A glutamate on a helix of the target, a DUF4160 domain-containing protein from Leptolyngbyaceae, is the landmark of this site: the CDR2 loop of the starting nanobody cups it with hydrogen bonds. All structures and binding changes here are computed, and none has been checked by measurement.

Target sequence: MVPTLLQTGDIRILVYPGDHPPIHVHVVTKDRSLEVKINISGSEPIEMRPAKDERMKTTAKHTRQALKLCSDNLEMLRVGAEKYYAAQ

Starting nanobody: QVQLVESGGGLVQAGGSLRLSCAASGFTVSTYYMAWYRQAPGKEREWVAAIFSLIDATKYADSVKGRFTISRDNAKNTVYLQMNSLKPEDTAVYYCYVDMNTDYWGQGTQVTVSA

This is the structural model for those sequences.
């Protein structure tokens, strides 16, 4: 099960099973065409590069939207991610 | 400048106890996810225990559950690992870790458990 921490418009913010620190979220379009990882463990969200074995794509527009959404909801997202991490 | 300084390691007989300390500077320990990792000779560094920042929770690797306890003392800006019922397989260098947009690691402290 992949919990959705936030859904708004075409965007979902998710935490995946097996994710580990740095604490991060995946920001995905509903059609799954765009995905970016955002580090939320500090005072500001930061884009993360995909791992070597990950296949995900983003655009500058999607990344800007992801950073904005994460910034606007940072504490709620961090709490949600920590709760999911602790439950696994 | 972020710094993590581990201490409290040493040589102990199986069944004994040690308490590791991780003195932090440059940030407040209560604000960030912190953890202990360990690395035995010839093995990959492995996660041992974690203490969360925004929820009141701790988590442990299966191999140490019931024997190890992670805690923090906010007044001393220090995170601890209480290790009880130590086994030779716990022999490793123990590292303190903080998640602050990037990974920060301490220098490590050696724990050696003799049979």
């Amino acid at each position: 099960m992949v919990p959705t921490l936030l859904q708004t418009g075409d965007i979902r913010i998710l935490v995946y099973p097996g994710d580990h620190p740095p604490i991060h979220v995946h920001v995905v379009t509903k059609d799954r065409s765009l995905e970016v990882k955002i580090n939320i463990s500090g005072s500001e969200p930061i884009e993360m590069r995909p791992a070597k074995d990950e296949r995900m794509k983003t655009t500058a527009k999607h990344t800007r939207q992801a950073l904005k959404l994460c910034s606007d909801n940072l504490e709620m997202l961090r709490v949600g991610a920590e709760k999911y991490y602790a439950a696994q | 400048q972020v710094q993590l300084v581990e201490s409290g390691g040493g040589l102990v007989q199986a069944g004994g106890s040690l308490r590791l300390s991780c003195a932090a500077s440059g940030f407040t320990v209560s604000t960030y996810y912190m953890a202990w990792y360990r690395q035995a000779p010839g093995k990959e560094r492995e996660w041992v225990a974690a203490i969360f920042s925004l929820i009141d929770a701790t988590k442990y690797a299966d191999s140490v559950k019931g024997r190890f306890t992670i805690s923090r003392d906010n007044a001393k800006n220090t995170v601890y690992l209480q290790m009880n019922s130590l086994k030779p397989e716990d022999t490793a260098v123990y590292y303190c870790y903080v998640d602050m947009n990037t990974d920060y690691w301490g220098q490590g402290t050696q724990v050696t458990v003799s049979a």

Residues are numbered sequentially along each chain, not by an antibody scheme, which makes that glutamate target E82. Beside its helix, the binder's CDR1 and CDR3 meet a target loop containing P21, P22 and I23, and CDR3 also reaches the stretch from target N39 to I46. Each variant is built on the best design so far, initially the starting nanobody.

## Variant 1: Y33T/F52L

Y33T/F52L is predicted to make the nanobody a looser binder than the starting design. Binder Y33 rests against target P21 and I23, while binder F52 lies across target E82, Y85 and A86. The variant cannot be placed reliably, so its contacts are unknown, but trading both aromatic rings for smaller side chains may cost packing.

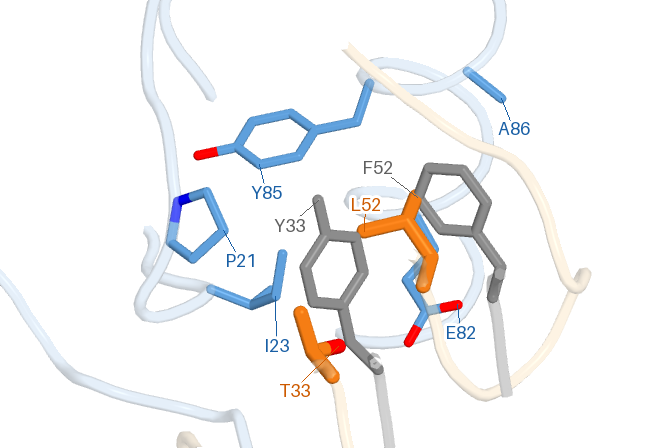
F52L and Y33T are shown with target P21, I23, E82, Y85 and A86, with old side chains gray, new ones orange and target residues blue. Only one of the repeated predictions is pictured each time, with dashes for its possible hydrogen bonds; the text goes by what most predictions agree on, which may be fewer bonds.

## Variant 2: K59W/D99T

Once K59W/D99T is made, the modelled interaction is undermined. Binder K59 hydrogen-bonds to the backbone of target Y85 and Q88, and binder D99 to target S41 and the I23 backbone. Either set of bonds could suffer, though no dependable structure shows which.

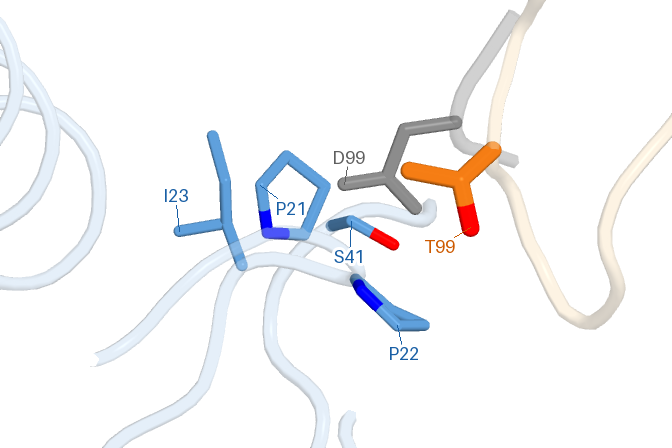
D99T is overlaid on the earlier pose beside target P21, P22, I23 and S41.

## Variant 3: S53R/Y97L

With S53R/Y97L in place, the binder is expected to grip more loosely than the best design so far. Binder S53 bonds to target E82 through both backbone and side chain, and binder Y97 leans on target P21. Arginine could in principle pair with glutamate, but may be too long for serine's niche. The new arrangement is uncertain.

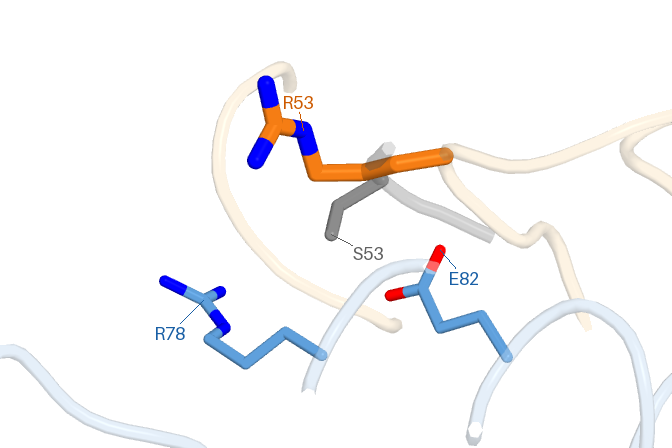
S53R is overlaid on the earlier pose beside target R78 and E82.

## Variant 4: K59W/D99L

The K59W/D99L variant is predicted to bind less avidly than the starting design. Leucine cannot reproduce the aspartate's hydrogen bonds to target I23 and S41. However, tryptophan again replaces binder K59 and the complex is unresolved, so the blame cannot be assigned.

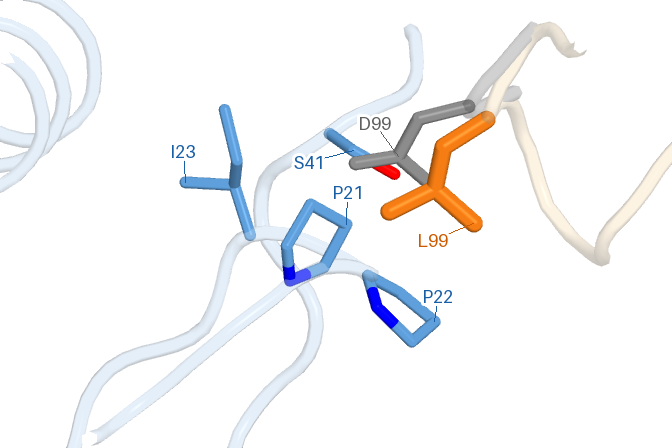
D99L is superimposed on the earlier pose near target P21, P22, I23 and S41.

## Variant 5: F52W/D99V

With F52W/D99V, the binder grips worse in the prediction. Tryptophan enlarges the ring lying against target E82, Y85 and A86, while valine removes a polar partner for target S41. Crowding and lost hydrogen bonds are both plausible, but no trustworthy pose confirms either.

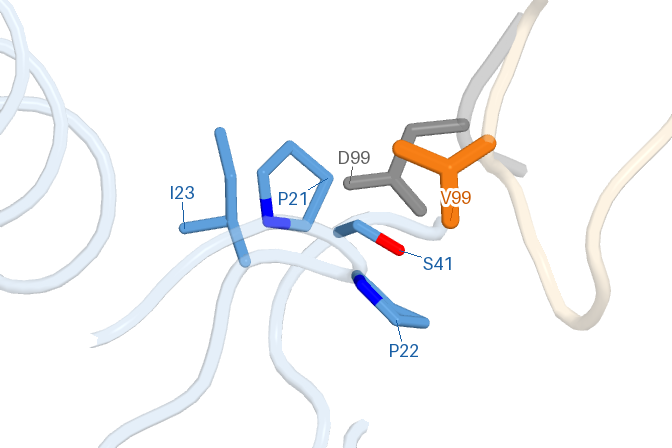
D99V is superimposed on the earlier pose near target P21, P22, I23 and S41.

## Variant 6: L54E/D103V

Where L54E/D103V is made, predicted affinity slips. Binder L54 nestles against target R78, V79 and E82, whereas binder D103 only grazes target P22. The new contacts are unknown, though a glutamate here might be repelled by target E75 and E82.

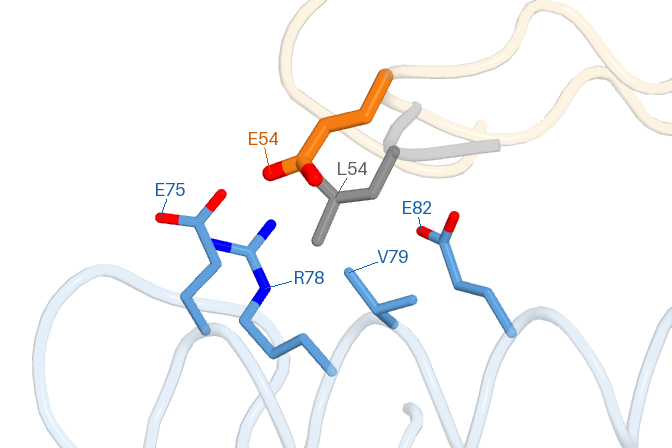
L54E is laid onto the earlier pose with target E75, R78, V79 and E82.

## Variant 7: S53H/D99I

S53H/D99I is expected to give a looser binder than the best design so far. Both original side chains make hydrogen bonds, the serine to target E82 and the aspartate to target I23 and S41. Bulkier replacements may disturb these, although the model is too uncertain to tell.

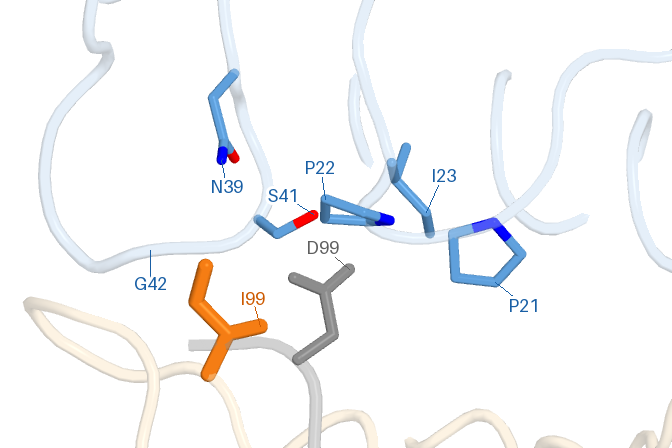
D99I is shown with target P21, P22, I23, N39, S41 and G42.

## Variant 8: S53Y/N101T

Once S53Y/N101T is made, the computed interaction weakens. Binder N101 bonds through its backbone to target N39 and S41, bonds to the target G42 backbone and touches target I46. Threonine may alter that fit, or tyrosine may crowd target E82; neither can be positioned with confidence.

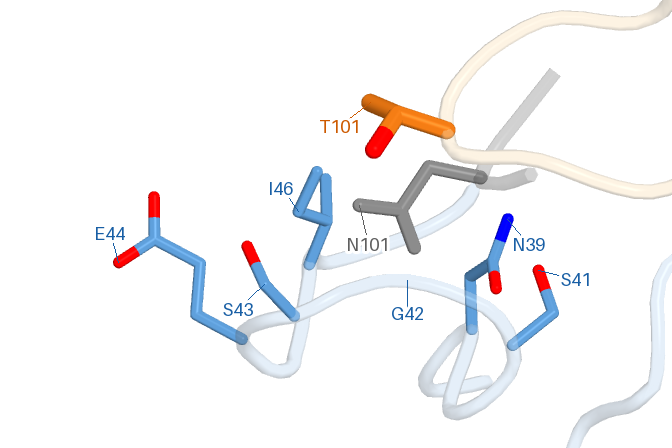
N101T is shown with target N39, S41, G42, S43, E44 and I46.

## Variant 9: Y33M/N101S

After Y33M/N101S, the binder is predicted to hold the target more loosely than the starting design does. Methionine replaces the ring against target P21 and I23, and serine shortens the side chain reaching target G42. No clear binding geometry emerges to distinguish their effects.

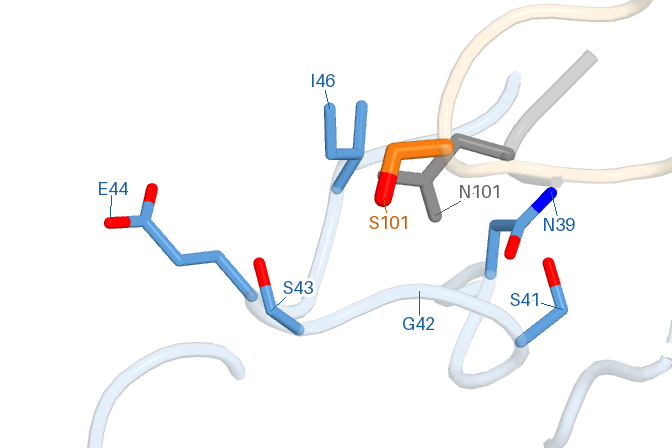
N101S is shown with target N39, S41, G42, S43, E44 and I46.

## Variant 10: N101S

The N101S variant is expected to bind less avidly than the best design so far. Isolating the mutation shows that it is unfavorable even without Y33M. Its contacts remain uncertain, but serine may fall short of target G42 and I46, which asparagine reaches.

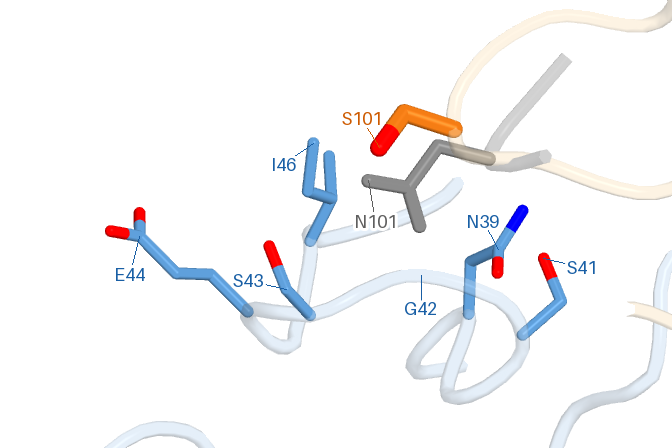
N101S appears beside target N39, S41, G42, S43, E44 and I46.

## Variant 11: F52Y/K59T

With F52Y/K59T, the modelled grip worsens. Both positions face target Y85 and A86. Tyrosine adds a hydroxyl to a packed ring, and threonine may miss the target backbone that lysine bonds to. Without a reliable complex, both explanations are conjecture.

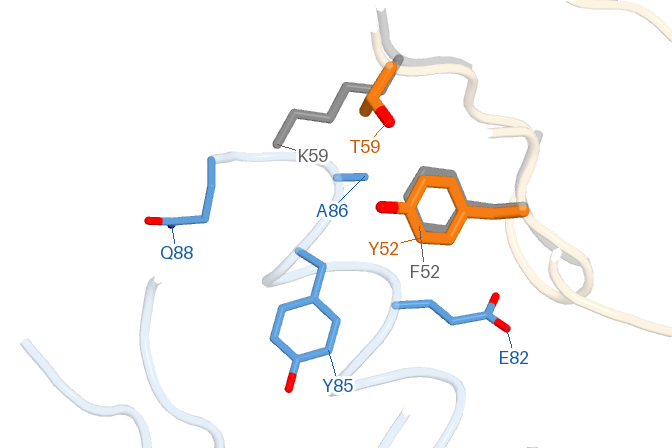
F52Y and K59T are shown with target E82, Y85, A86 and Q88.

## Variant 12: K59R

Where K59R is made, computed affinity falls. Arginine keeps the positive charge, so charge alone seems insufficient near target Y85 and Q88. Its broad tip may fit their backbone poorly, though its placement is unsettled. The starting nanobody remains the best design so far.

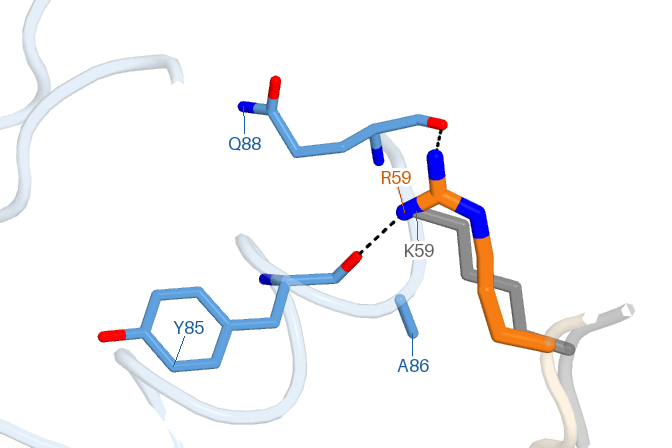
K59R is shown with target Y85, A86 and Q88.

## Variant 13: F52M/D103E

F52M/D103E is predicted to make a looser binder than the starting design. Methionine gives up the flat ring against target E82, Y85 and A86, while glutamate lengthens a residue that hardly meets target P22. The ring is the likelier loss, but there is no firm structure or single mutation to establish that.

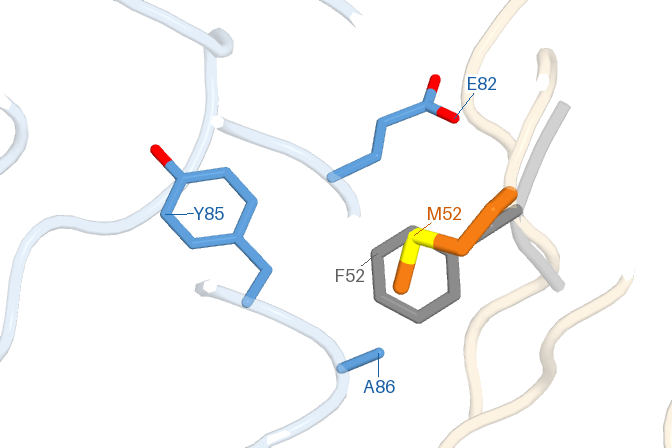
F52M is shown with target E82, Y85 and A86.

## Variant 14: Y33T/D99S

Once Y33T/D99S is made, the predicted interaction is strengthened, and both mutations are carried forward. Binder T33 retains the packing against target P21 and I23 and adds a hydrogen bond to target E82. Binder S99 exchanges the aspartate's contacts for a bond to target N39.

The effects spread. Binder A35 now touches target P21, binder Y37 bonds to that proline's backbone, and binder E44 forms a salt bridge with target K52. Meanwhile, backbone bonds disappear from binder S53 to target E82 and from binder N101 to target N39 and S41. The smaller side chains may let the proline loop settle differently against the nanobody. Y33T fared poorly alongside F52L, a reminder not to judge a mutation from one pairing.

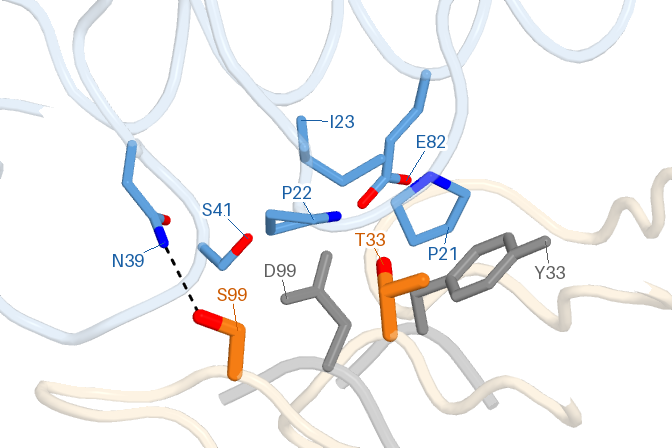
D99S and Y33T are shown with target P21, P22, I23, N39, S41 and E82.

## Variant 15: K59N

After K59N, the binder is expected to grip far more tightly than the best design so far, and the mutation is kept. In the Y33T/D99S design, binder K59 has shifted to bond with the target D19 backbone while resting on target Y85. Asparagine instead bonds to the backbone of target Y85 and Q88 and sits against target A86. The backbone bond from binder S53 to target E82 also returns. A short amide appears to suit the spacing at this end of the helix.

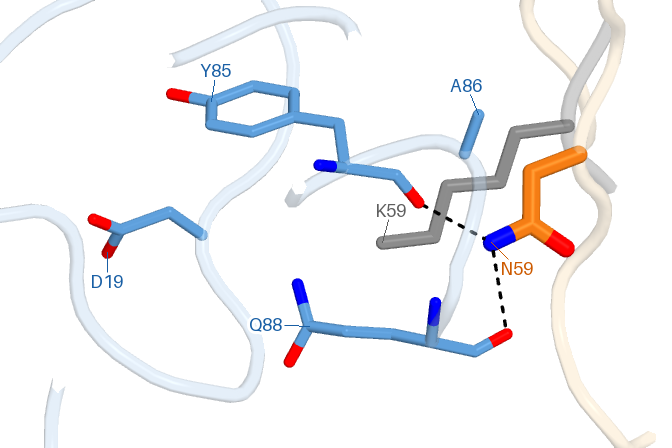
K59N is shown with target D19, Y85, A86 and Q88.

## Variant 16: T33H/M100Q

The T33H/M100Q variant is predicted to bind far less avidly than the best design so far and is dropped. Binder T33 links target P21 and I23 with target E82, a space that histidine may fit badly. Binder M100 bonds to target G42 backbone to backbone, which glutamine could in principle preserve. With no credible pose, neither mutation is cleared.

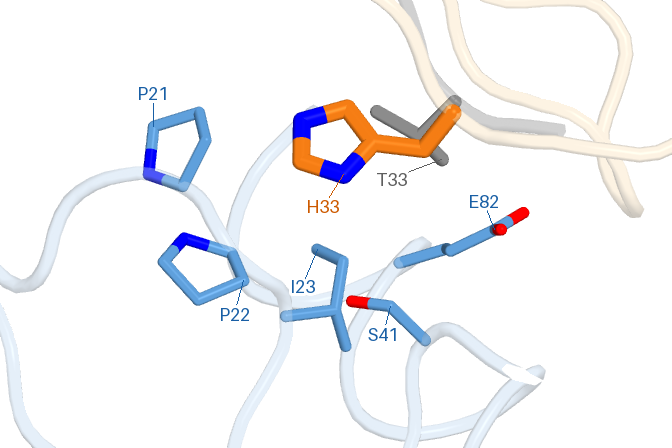
T33H is shown with target P21, P22, I23, S41 and E82.

## Variant 17: S99Y

With S99Y, the modelled grip is much worse, so serine stays. Binder S99 touches target P22 and hydrogen-bonds to target N39. Tyrosine presses against target P22, N39 and S41 but loses that bond, and binder N101 loses the bonds it now makes to target S43. The extra bulk seems to disrupt a polar network that packing cannot replace.

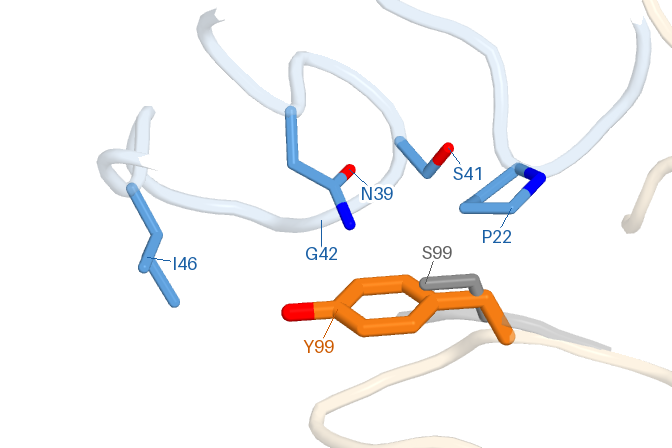
S99Y is shown with target P22, N39, S41, G42 and I46.

## Variant 18: Y97N

Where Y97N is made, predicted affinity drops sharply, and the mutation is discarded. Binder Y97 covers target P21 and P22, whereas asparagine makes no lasting contact. Binder A35 also parts from target P21, binder N59 from target A86, and binder S99 loses its bond to target N39. Aromatic rings pack well against prolines, and this one probably steadies the wider interface.

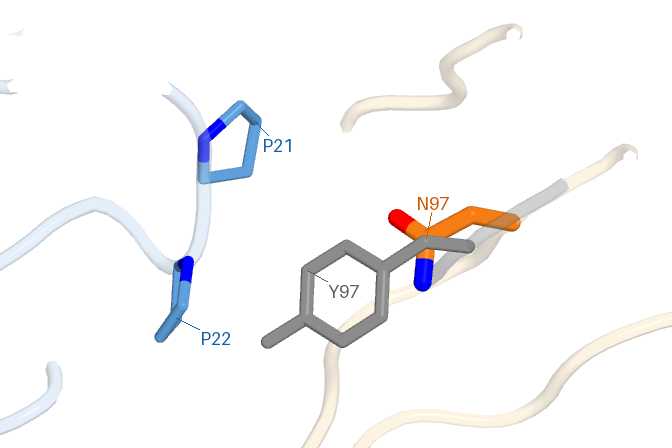
Y97N is shown with target P21 and P22.

## Variant 19: L54R/Y97F

L54R/Y97F is predicted to make a tighter binder than the best design so far, and both mutations are kept. Binder R54 preserves leucine's packing against target R78, V79 and E82 and its backbone bond to E82. It also reaches target E75 to form a salt bridge, although this brings it near the like charge of target R78. Binder F97 still covers target P21 and P22, suggesting that the hydroxyl is dispensable. The salt bridge is a plausible source of the gain, but neither mutation is tested alone.

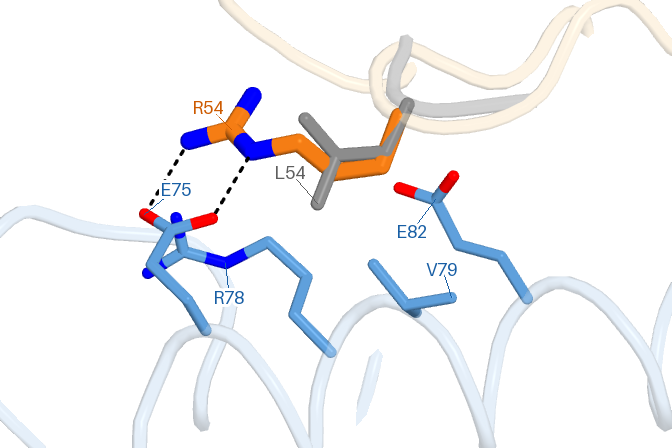
L54R is shown with target E75, R78, V79 and E82.

## The resulting design

The best design overall carries Y33T/L54R/K59N/Y97F/D99S. Its interface is modelled with confidence, and it is predicted to bind far better than the starting nanobody.

Final sequence: QVQLVESGGGLVQAGGSLRLSCAASGFTVSTYTMAWYRQAPGKEREWVAAIFSRIDATNYADSVKGRFTISRDNAKNTVYLQMNSLKPEDTAVYYCFVSMNTDYWGQGTQVTVSA

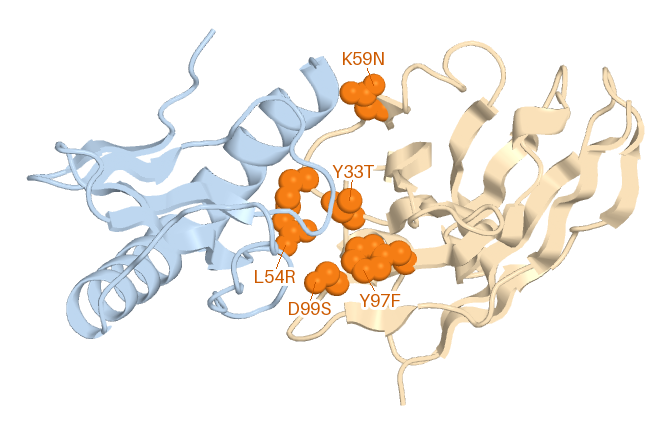
The final complex is shown with the target pale blue, the binder pale orange and the side chains that differ from the start as orange spheres.

Along the target helix, the predictions favor surrounding E82 with hydrogen bonds from binder T33, S53 and the CDR2 backbone at positions 53 to 55. They favor phenylalanine at binder position 52 for packing and a short amide at 59 for the backbone of target Y85 and Q88. Arginine at binder position 54, within reach of target E75, belongs to the preferred combination.

At target P21 and P22, the predictions favor an aromatic ring at binder position 97, with binder A35, Y37, W47 and A50 completing the seat for P21. They also favor small hydroxyl-bearing side chains, threonine at binder position 33 together with serine at 99, and retaining binder N101, which ends up bonded to target S43.

The clearest changes to avoid in the binder are a bulky ring at 99 and loss of the ring at 97, followed by arginine at 59 and serine at 101. Replacing F52, enlarging S53 or making position 54 acidic also looks unfavorable, although that evidence comes only from paired mutations.